# Fitting a minibinder to the strands of a DUF3305 protein

A phenylalanine stands out among the leucines, isoleucines and valines of one strand in a DUF3305 domain-containing protein from Gammaproteobacteria. That greasy strand runs through the site addressed here by an 84-residue minibinder. Every structure and change in binding below is a computer prediction, and none has been observed experimentally.

Target sequence: MLVVGETLVHNLLFIVITQVDLKGEQVEPTALNDQAEKVVEHFPVAVILERREAKSQWVDYVWSAVGVTVGSQDHLPRREAQLVHEEEGVQHYLYGGLQVALYVDQCESYYHNMMTETPRCYIVAYDAEESGTGMPEPFLVTMSFDEAHCYLEAEGEVYSVDVPPELYRWTEDYVLAHYVAEKKKKRKLVDWKKQGRERAS

Starting binder: GPRPMTIPELRDFAAARFEDFARTGDDDEAGEAFAEELLAAARRRGIPEGWDVDVTVNVPPLSPEERRSGRRPRMTLIIWLRRR

Co-folded model of the target and the binder:
């Protein structure tokens, strides 16, 4: 089965197609746990970072985030950089084995992010200079500004990129299930008292 | 028809061929050869108008344990499109 992701940055479009083995990805059924299933959902992602040569005596390279795309359902953590494209003075590295997690208590943050004109996906990484490898080490991908920014004070570097359509839709569904349903319950009560019947059709 | 592919059509064109390659491909050299042949085939079919296209295939080596278990390499195809 193929997993397909698309990301557009600066007139450069990436279409990422990963071969996965669905037989090996099946999770054994466990006893039903409503809290686990309602509290946390996971979406596999891959991160693409760009390394560009710098003309500074202080640094050899400048790192930036290109995007986040649909990742492998591979459960093996592969945070090591894989060189996947190279052009003059520029290299692109793929980091797999990452996922976005959604939590019920962060839905307000997800909601506010998605209501902006430019929703962002945040990538938190150990800095290239601090990782000991000369490469950034992404370890968190999140739809929550609040979650990402906890790491700025704790030695993390945060990148922001466009939200892939599949990730946006998945996050939207989660927020509708857990956050907007609560607001609809409150709004429905108020509207019923004030408005009465909606139009007849 | 003979008109250039749209971007979704190029994606589907590449995905179908990659699925076949992924069953038997086993190293980076095979991946590079496949990527070159895929790109050539896509150019013959018609690249989306207004875009430059490149293709890469990454075939990470198996660990010794993965090799002993008979696992297939995990593979990634990337289509790079740059607007002219």
């Amino acid at each position: 089965m193929l997993v397909v992701g698309e990301t557009l940055v600066h007139n450069l479009l990436f279409i990422v197609i990963t071969q996965v083995d669905l037989k090996g990805e099946q999770v054994e059924p466990t006893a039903l746990n409503d809290q686990a299933e309602k509290v946390v959902e996971h979406f596999p992602v891959a991160v693409i970072l760009e390394r560009r040569e710098a003309k500074s005596q202080w640094v050899d390279y400048v790192w930036s985030a290109v995007g986040v795309t649909v990742g492998s359902q591979d459960h093996l953590p592969r945070r090591e950089a894989q060189l996947v494209h190279e052009e003059e003075g520029v290299q692109h590295y793929l980091y797999g084995g990452l996922q976005v997690a959604l939590y019920v208590d962060q839905c307000e943050s997800y909601y506010h992010n998605m209501m902006t004109e430019t929703p962002r996906c945040y990538i938190v990484a150990y800095d290239a200079e601090e990782s000991g490898t000369g490469m950034p080490e992404p370890f968190l991908v999140t739809m929550s500004f609040d979650e990402a920014h906890c790491y700025l004070e704790a030695e993390g570097e945060v990148y922001s990129v466009d939200v892939p359509p599949e990730l946006y839709r998945w996050t939207e569904d989660y927020v509708l299930a857990h956050y907007v349903a609560e607001k609809k319950k409150k709004r429905k009560l108020v509207d019923w008292k004030k408005q009465g019947r909606e139009r007849a059709s | 028809g003979p008109r250039p592919m749209t971007i979704p059509e190029l994606r589907d064109f590449a995905a179908a061929r990659f699925e076949d390659f992924a069953r038997t491909g086993d190293d980076d050299e095979a991946g590079e050869a496949f990527a070159e042949e895929l790109l050539a085939a896509a150019r013959r079919r018609g690249i989306p108008e207004g875009w430059d296209v490149d293709v890469t295939v990454n075939v990470p080596p198996l660990s010794p344990e993965e090799r002993r278990s008979g696992r297939r390499p995990r593979m990634t195809l990337i289509i790079w499109l740059r607007r002219r």

The binder's third strand pairs with the target's backbone from N11 to Q19. Its first helix covers target L2, V4, I15 and I17, and its second strand reaches target V84. Each candidate edits the binder and is compared with the best design so far.

## The helix face and the pairing strand

The first candidate combines R11->A, A15->R and F18->L in the helix. Binder R11 lies on target V4 and I15 and forms a salt bridge with E6; F18 rests on target L2 and I17, which A15 only grazes. The combination is computed to be unfavorable. No reliable bound structure emerges, perhaps because it removes a charge pair and trims hydrophobic cover together.

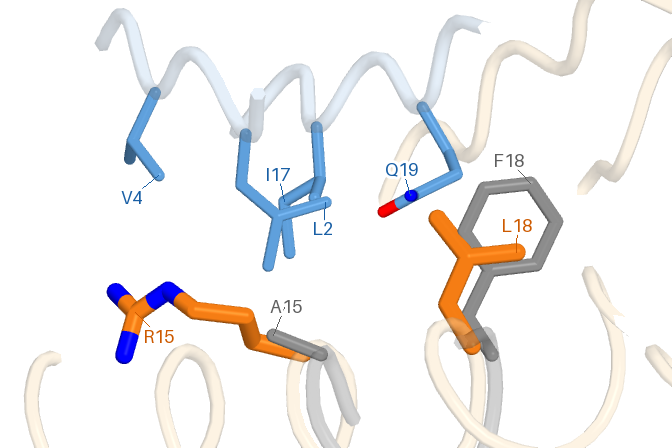
F18->L and A15->R near target L2, V4 and I17, with old side chains gray, new ones orange and target residues blue. The close-ups each come from a single predicted structure, whose polar contacts are dashed; the discussion ignores those that don't recur across predictions.

Next come P60->L, L77->S and R82->I. Binder P60 brushes target R78 and Q82, L77 meets target I17 through backbone and side chain, and R82 touches target L12 and pairs with E87. This set is computed to be unfavorable. The model cannot place the binder with confidence; isoleucine cannot keep the salt bridge, but any of the edits could be responsible.

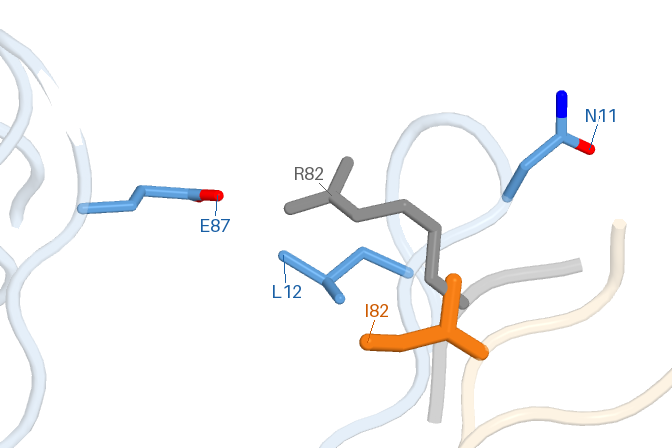
R82->I beside target N11, L12 and E87.

Another candidate makes P61->R, R74->E, I78->V and W80->P. Binder P61 has no lasting contact, while R74 pairs with target D74 but sits against the like-charged R78. Binder I78 touches target V16 and V84, and W80 covers target F14, V84, H85 and H92. The result is computed to be strongly favorable, and it becomes the best design so far.

Binder E74 now touches target T18, V78 takes over target F14, V84 and H85, and P80 meets target L12; R61 stays free. The strand slides by two residues, so binder L77 pairs with target I15. Relief of charge repulsion may help, though the edits and the shift cannot be separated.

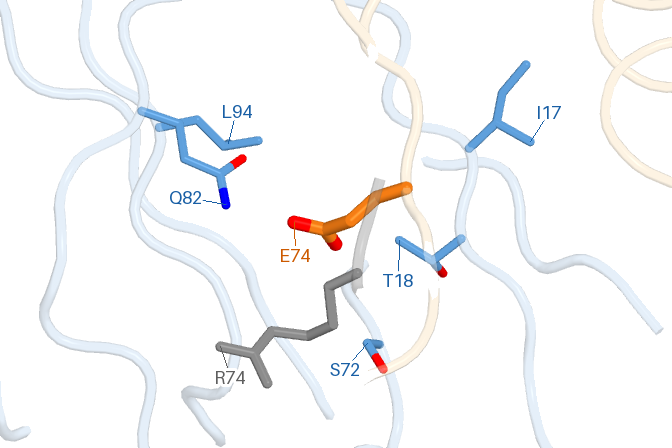
R74->E near target T18, Q82 and L94.

## Side chains along the strand pair

On this new background come F18->M, R72->I and L77->Y. Binder F18 covers target L2 and I17, R72 hydrogen-bonds to target Q19, and L77 bonds to the backbone of target I15. Together they are computed to be strongly unfavorable. With no dependable complex to inspect, the loss of arginine's hydrogen bond and altered hydrophobic packing are only possible causes.

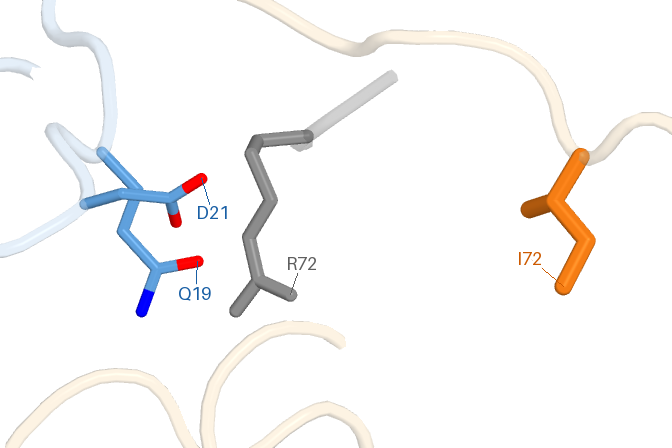
R72->I beside target Q19 and D21.

The single edit I79->E replaces a residue that pairs with the backbone of target L13 and leans on its side chain. It is computed to be highly unfavorable. No convincing binding mode remains, probably because a carboxylate gives up water beside this greasy surface and finds no compensating partner.

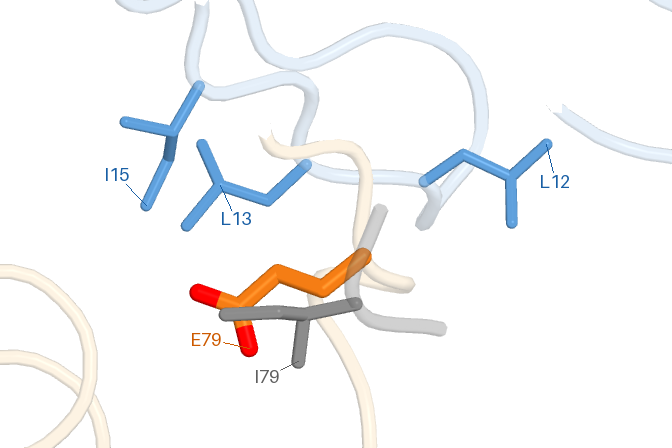
I79->E near target L12, L13 and I15.

Now consider R23->Y, V78->S and R82->Y. Binder R23 skims target Q19, V78 sits against target F14, V84 and H85, and R82 pairs with target E87. The trio is computed to be very unfavorable. Its placement is uncertain, and both a hydroxyl in a hydrophobic patch and the missing charge pair are plausible costs.

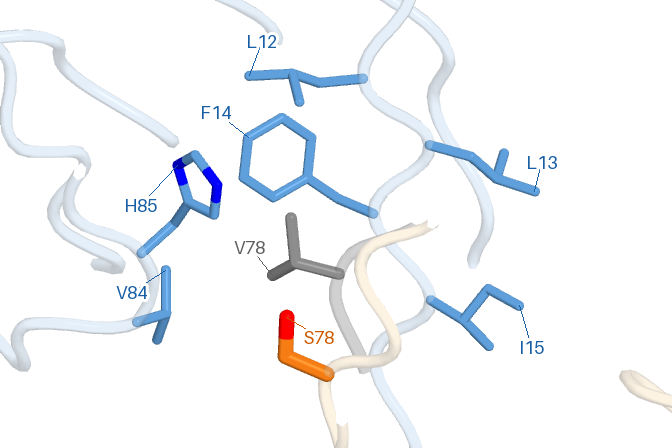
V78->S near target F14, V84 and H85.

L77->E, made alone, changes a residue whose steady contact is a backbone hydrogen bond with target I15. This edit is computed to be unfavorable by a large margin, and the model finds no trustworthy pose. Glutamate could make the same backbone bond, so its charge among hydrophobic neighbors is the likelier problem.

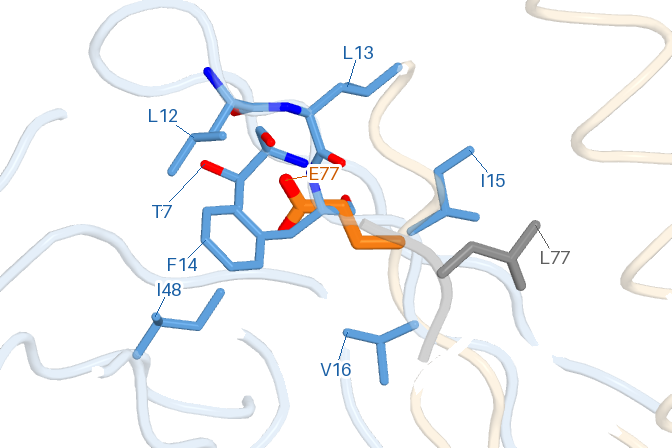
L77->E near target F14, I15 and V16.

The following candidate joins P60->Y, V78->W and L81->I. Binder P60 touches target Q82, V78 occupies the patch at target F14, and L81 bonds to the backbone of target N11 while touching L13. These edits are computed to be strongly unfavorable. No well-defined complex results; tryptophan may crowd the space that valine fits, although it is not tested alone.

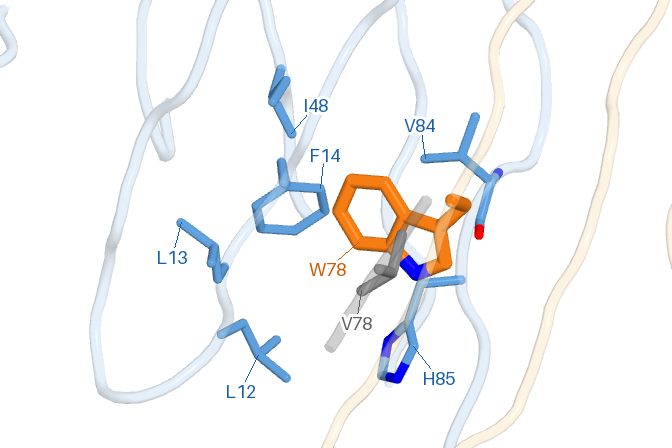
V78->W near target F14, V84 and H85.

A15->P, S69->E, E74->D and R82->A arrive together. Binder A15 lightly touches target L2 and I17, S69 grazes target L76, E74 contacts target T18, and R82 pairs with target E87. The outcome is computed to be highly unfavorable. The bound arrangement is unresolved, possibly because proline disrupts the helix or alanine abandons the salt bridge.

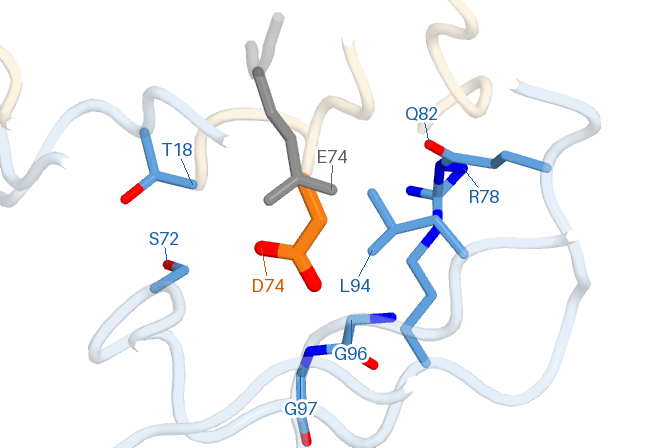
E74->D near target T18, R78 and Q82.

## The helix and the loop leading into the strand

F18->R, E19->D and G70->A change both helix and loop. Binder F18 covers target L2 and I17, E19 touches target L2, and G70 just reaches target L76. This candidate is computed to be unfavorable. R18 keeps target L2 but loses I17, and neither D19 nor A70 holds a contact. The strand moves back, pairing binder M75 with target Q19. Losing the aromatic cover over target I17 may contribute.

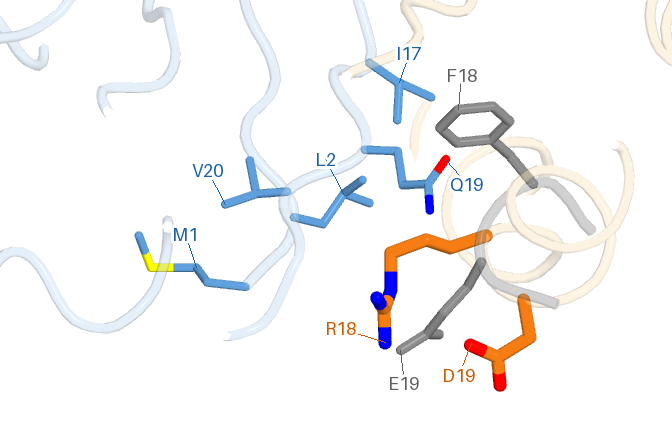
F18->R and E19->D near target L2, I17 and Q19.

R71->K alters a loop arginine that pairs with target D74 while pressing against the positive R78. The swap is computed to be favorable and is carried forward. K71 has no persistent target contact, so escaping repulsion may outweigh losing the salt bridge. Here too the strand leaves its shifted pairing, while binder W51 gains target L13 and N58 gains target Q82. A similar shift accompanies the previous candidate, so movement alone does not explain the gain.

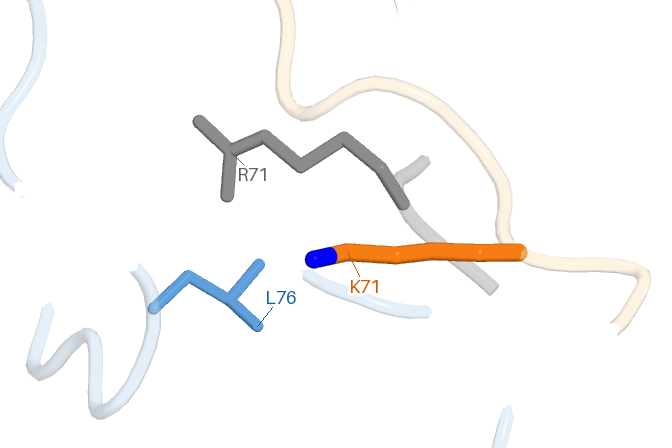
R71->K near target L76.

## The second strand and the surrounding contacts

The next edits are D28->A, N58->L and M75->F. Binder D28 makes no steady contact, N58 touches target Q82, and M75 pairs with the backbone of target Q19. Their joint effect is computed to be favorable, giving a new best design so far. L58 spreads over target Q82, V84 and L94, F75 keeps a hydrogen bond to target Q19, and A28 remains uninvolved. Binder T56 also regains a hydrogen bond to the backbone of target V84. Leucine's wider hydrophobic contact is an attractive explanation, but is not isolated.

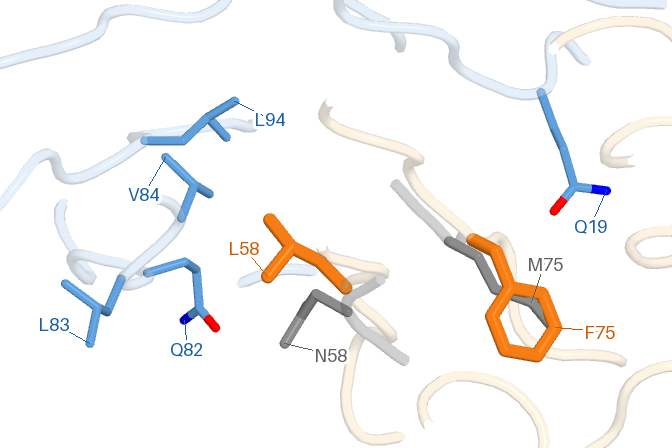
N58->L and M75->F near target Q19, Q82, V84 and L94.

L58->I, I79->D and R83->I follow. Binder L58 covers target Q82, V84 and L94, while I79 and R83 pair with the backbones of target I15 and N11. The set is computed to be very unfavorable. No credible pose is found, and the earlier glutamate at binder position 79 makes the new acid there a leading suspect.

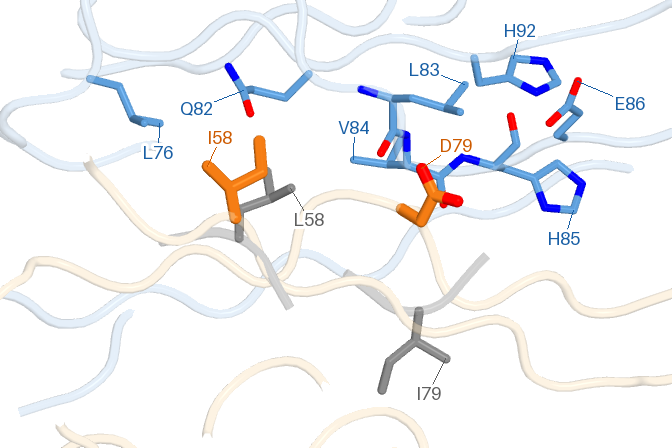
L58->I and I79->D, with target Q82, V84 and H85 among the residues shown.

Another combination is A15->I, E19->D and P60->E. Binder A15 barely reaches target L2 and I17, E19 touches target L2, and P60 lies against target H75 and L76. It is computed to be favorable, and all three edits are kept. Binder I15 now contacts target V4, D19 retains target L2, and E60 retains target H75. Binder R61 gains a salt bridge with target E80. That pairing and the fuller helix face may both help; E19->D also appears in an earlier unfavorable set, so its own effect is unclear.

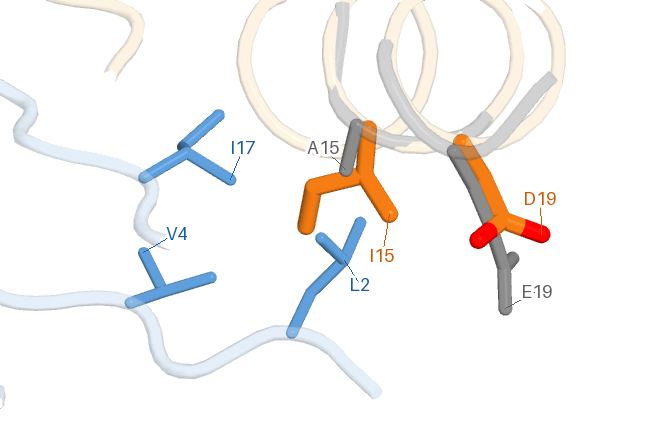
A15->I and E19->D near target L2, V4 and I17.

L77->A shortens a residue that now pairs with the backbone of target I17 and rests on its side chain. The edit is computed to be about neutral, and leucine stays. Alanine keeps the backbone bond and gives up the side-chain contact, suggesting that bulk matters little here in this pose.

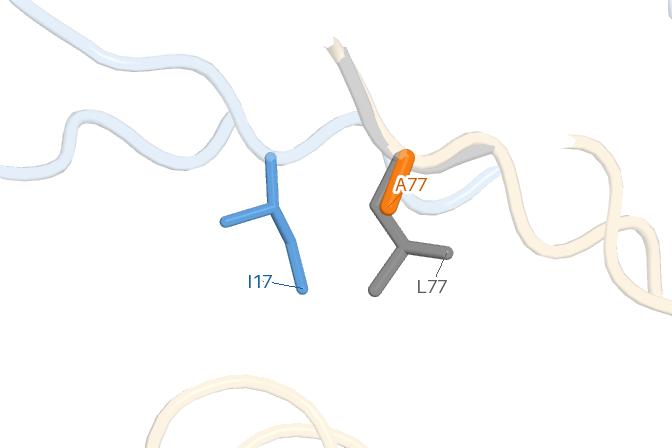
L77->A beside target I17.

## What this target wants

The best design overall is the one produced by A15->I, E19->D and P60->E. It also carries D28->A, N58->L, P61->R, R71->K, R74->E, M75->F, I78->V and W80->P, and is predicted to bind far better than the start.

Final binder: GPRPMTIPELRDFAIARFDDFARTGDDAEAGEAFAEELLAAARRRGIPEGWDVDVTVLVERLSPEERRSGKRPEFTLVIPLRRR

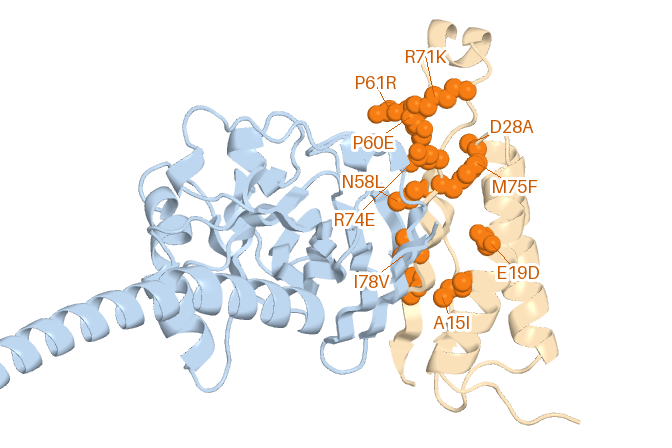
The whole final complex, with the target pale blue, the binder pale orange and side chains that differ from the start as orange spheres.

The predictions favor a binder strand whose positions 77, 79, 81 and 83 pair with the backbone of target I17, I15, L13 and N11. They favor nonpolar side chains at 77 and 79, with alanine sufficient at 77, and compact V78 and P80 against target V16, V84, F14 and H85. Around that strand, the preferred design places hydrophobic I15 and F18 over target V4, L2 and I17, and L58 against target V84. Binder R11, R61 and R82 supply positive partners for target E6, E80 and E87, though none is tested alone.

The clearest predicted liability is an acid at binder position 77 or 79. The models also lean against loop arginines crowding target R78 and, on evidence from combined edits only, against replacing binder F18 or R82 or putting serine or tryptophan at position 78.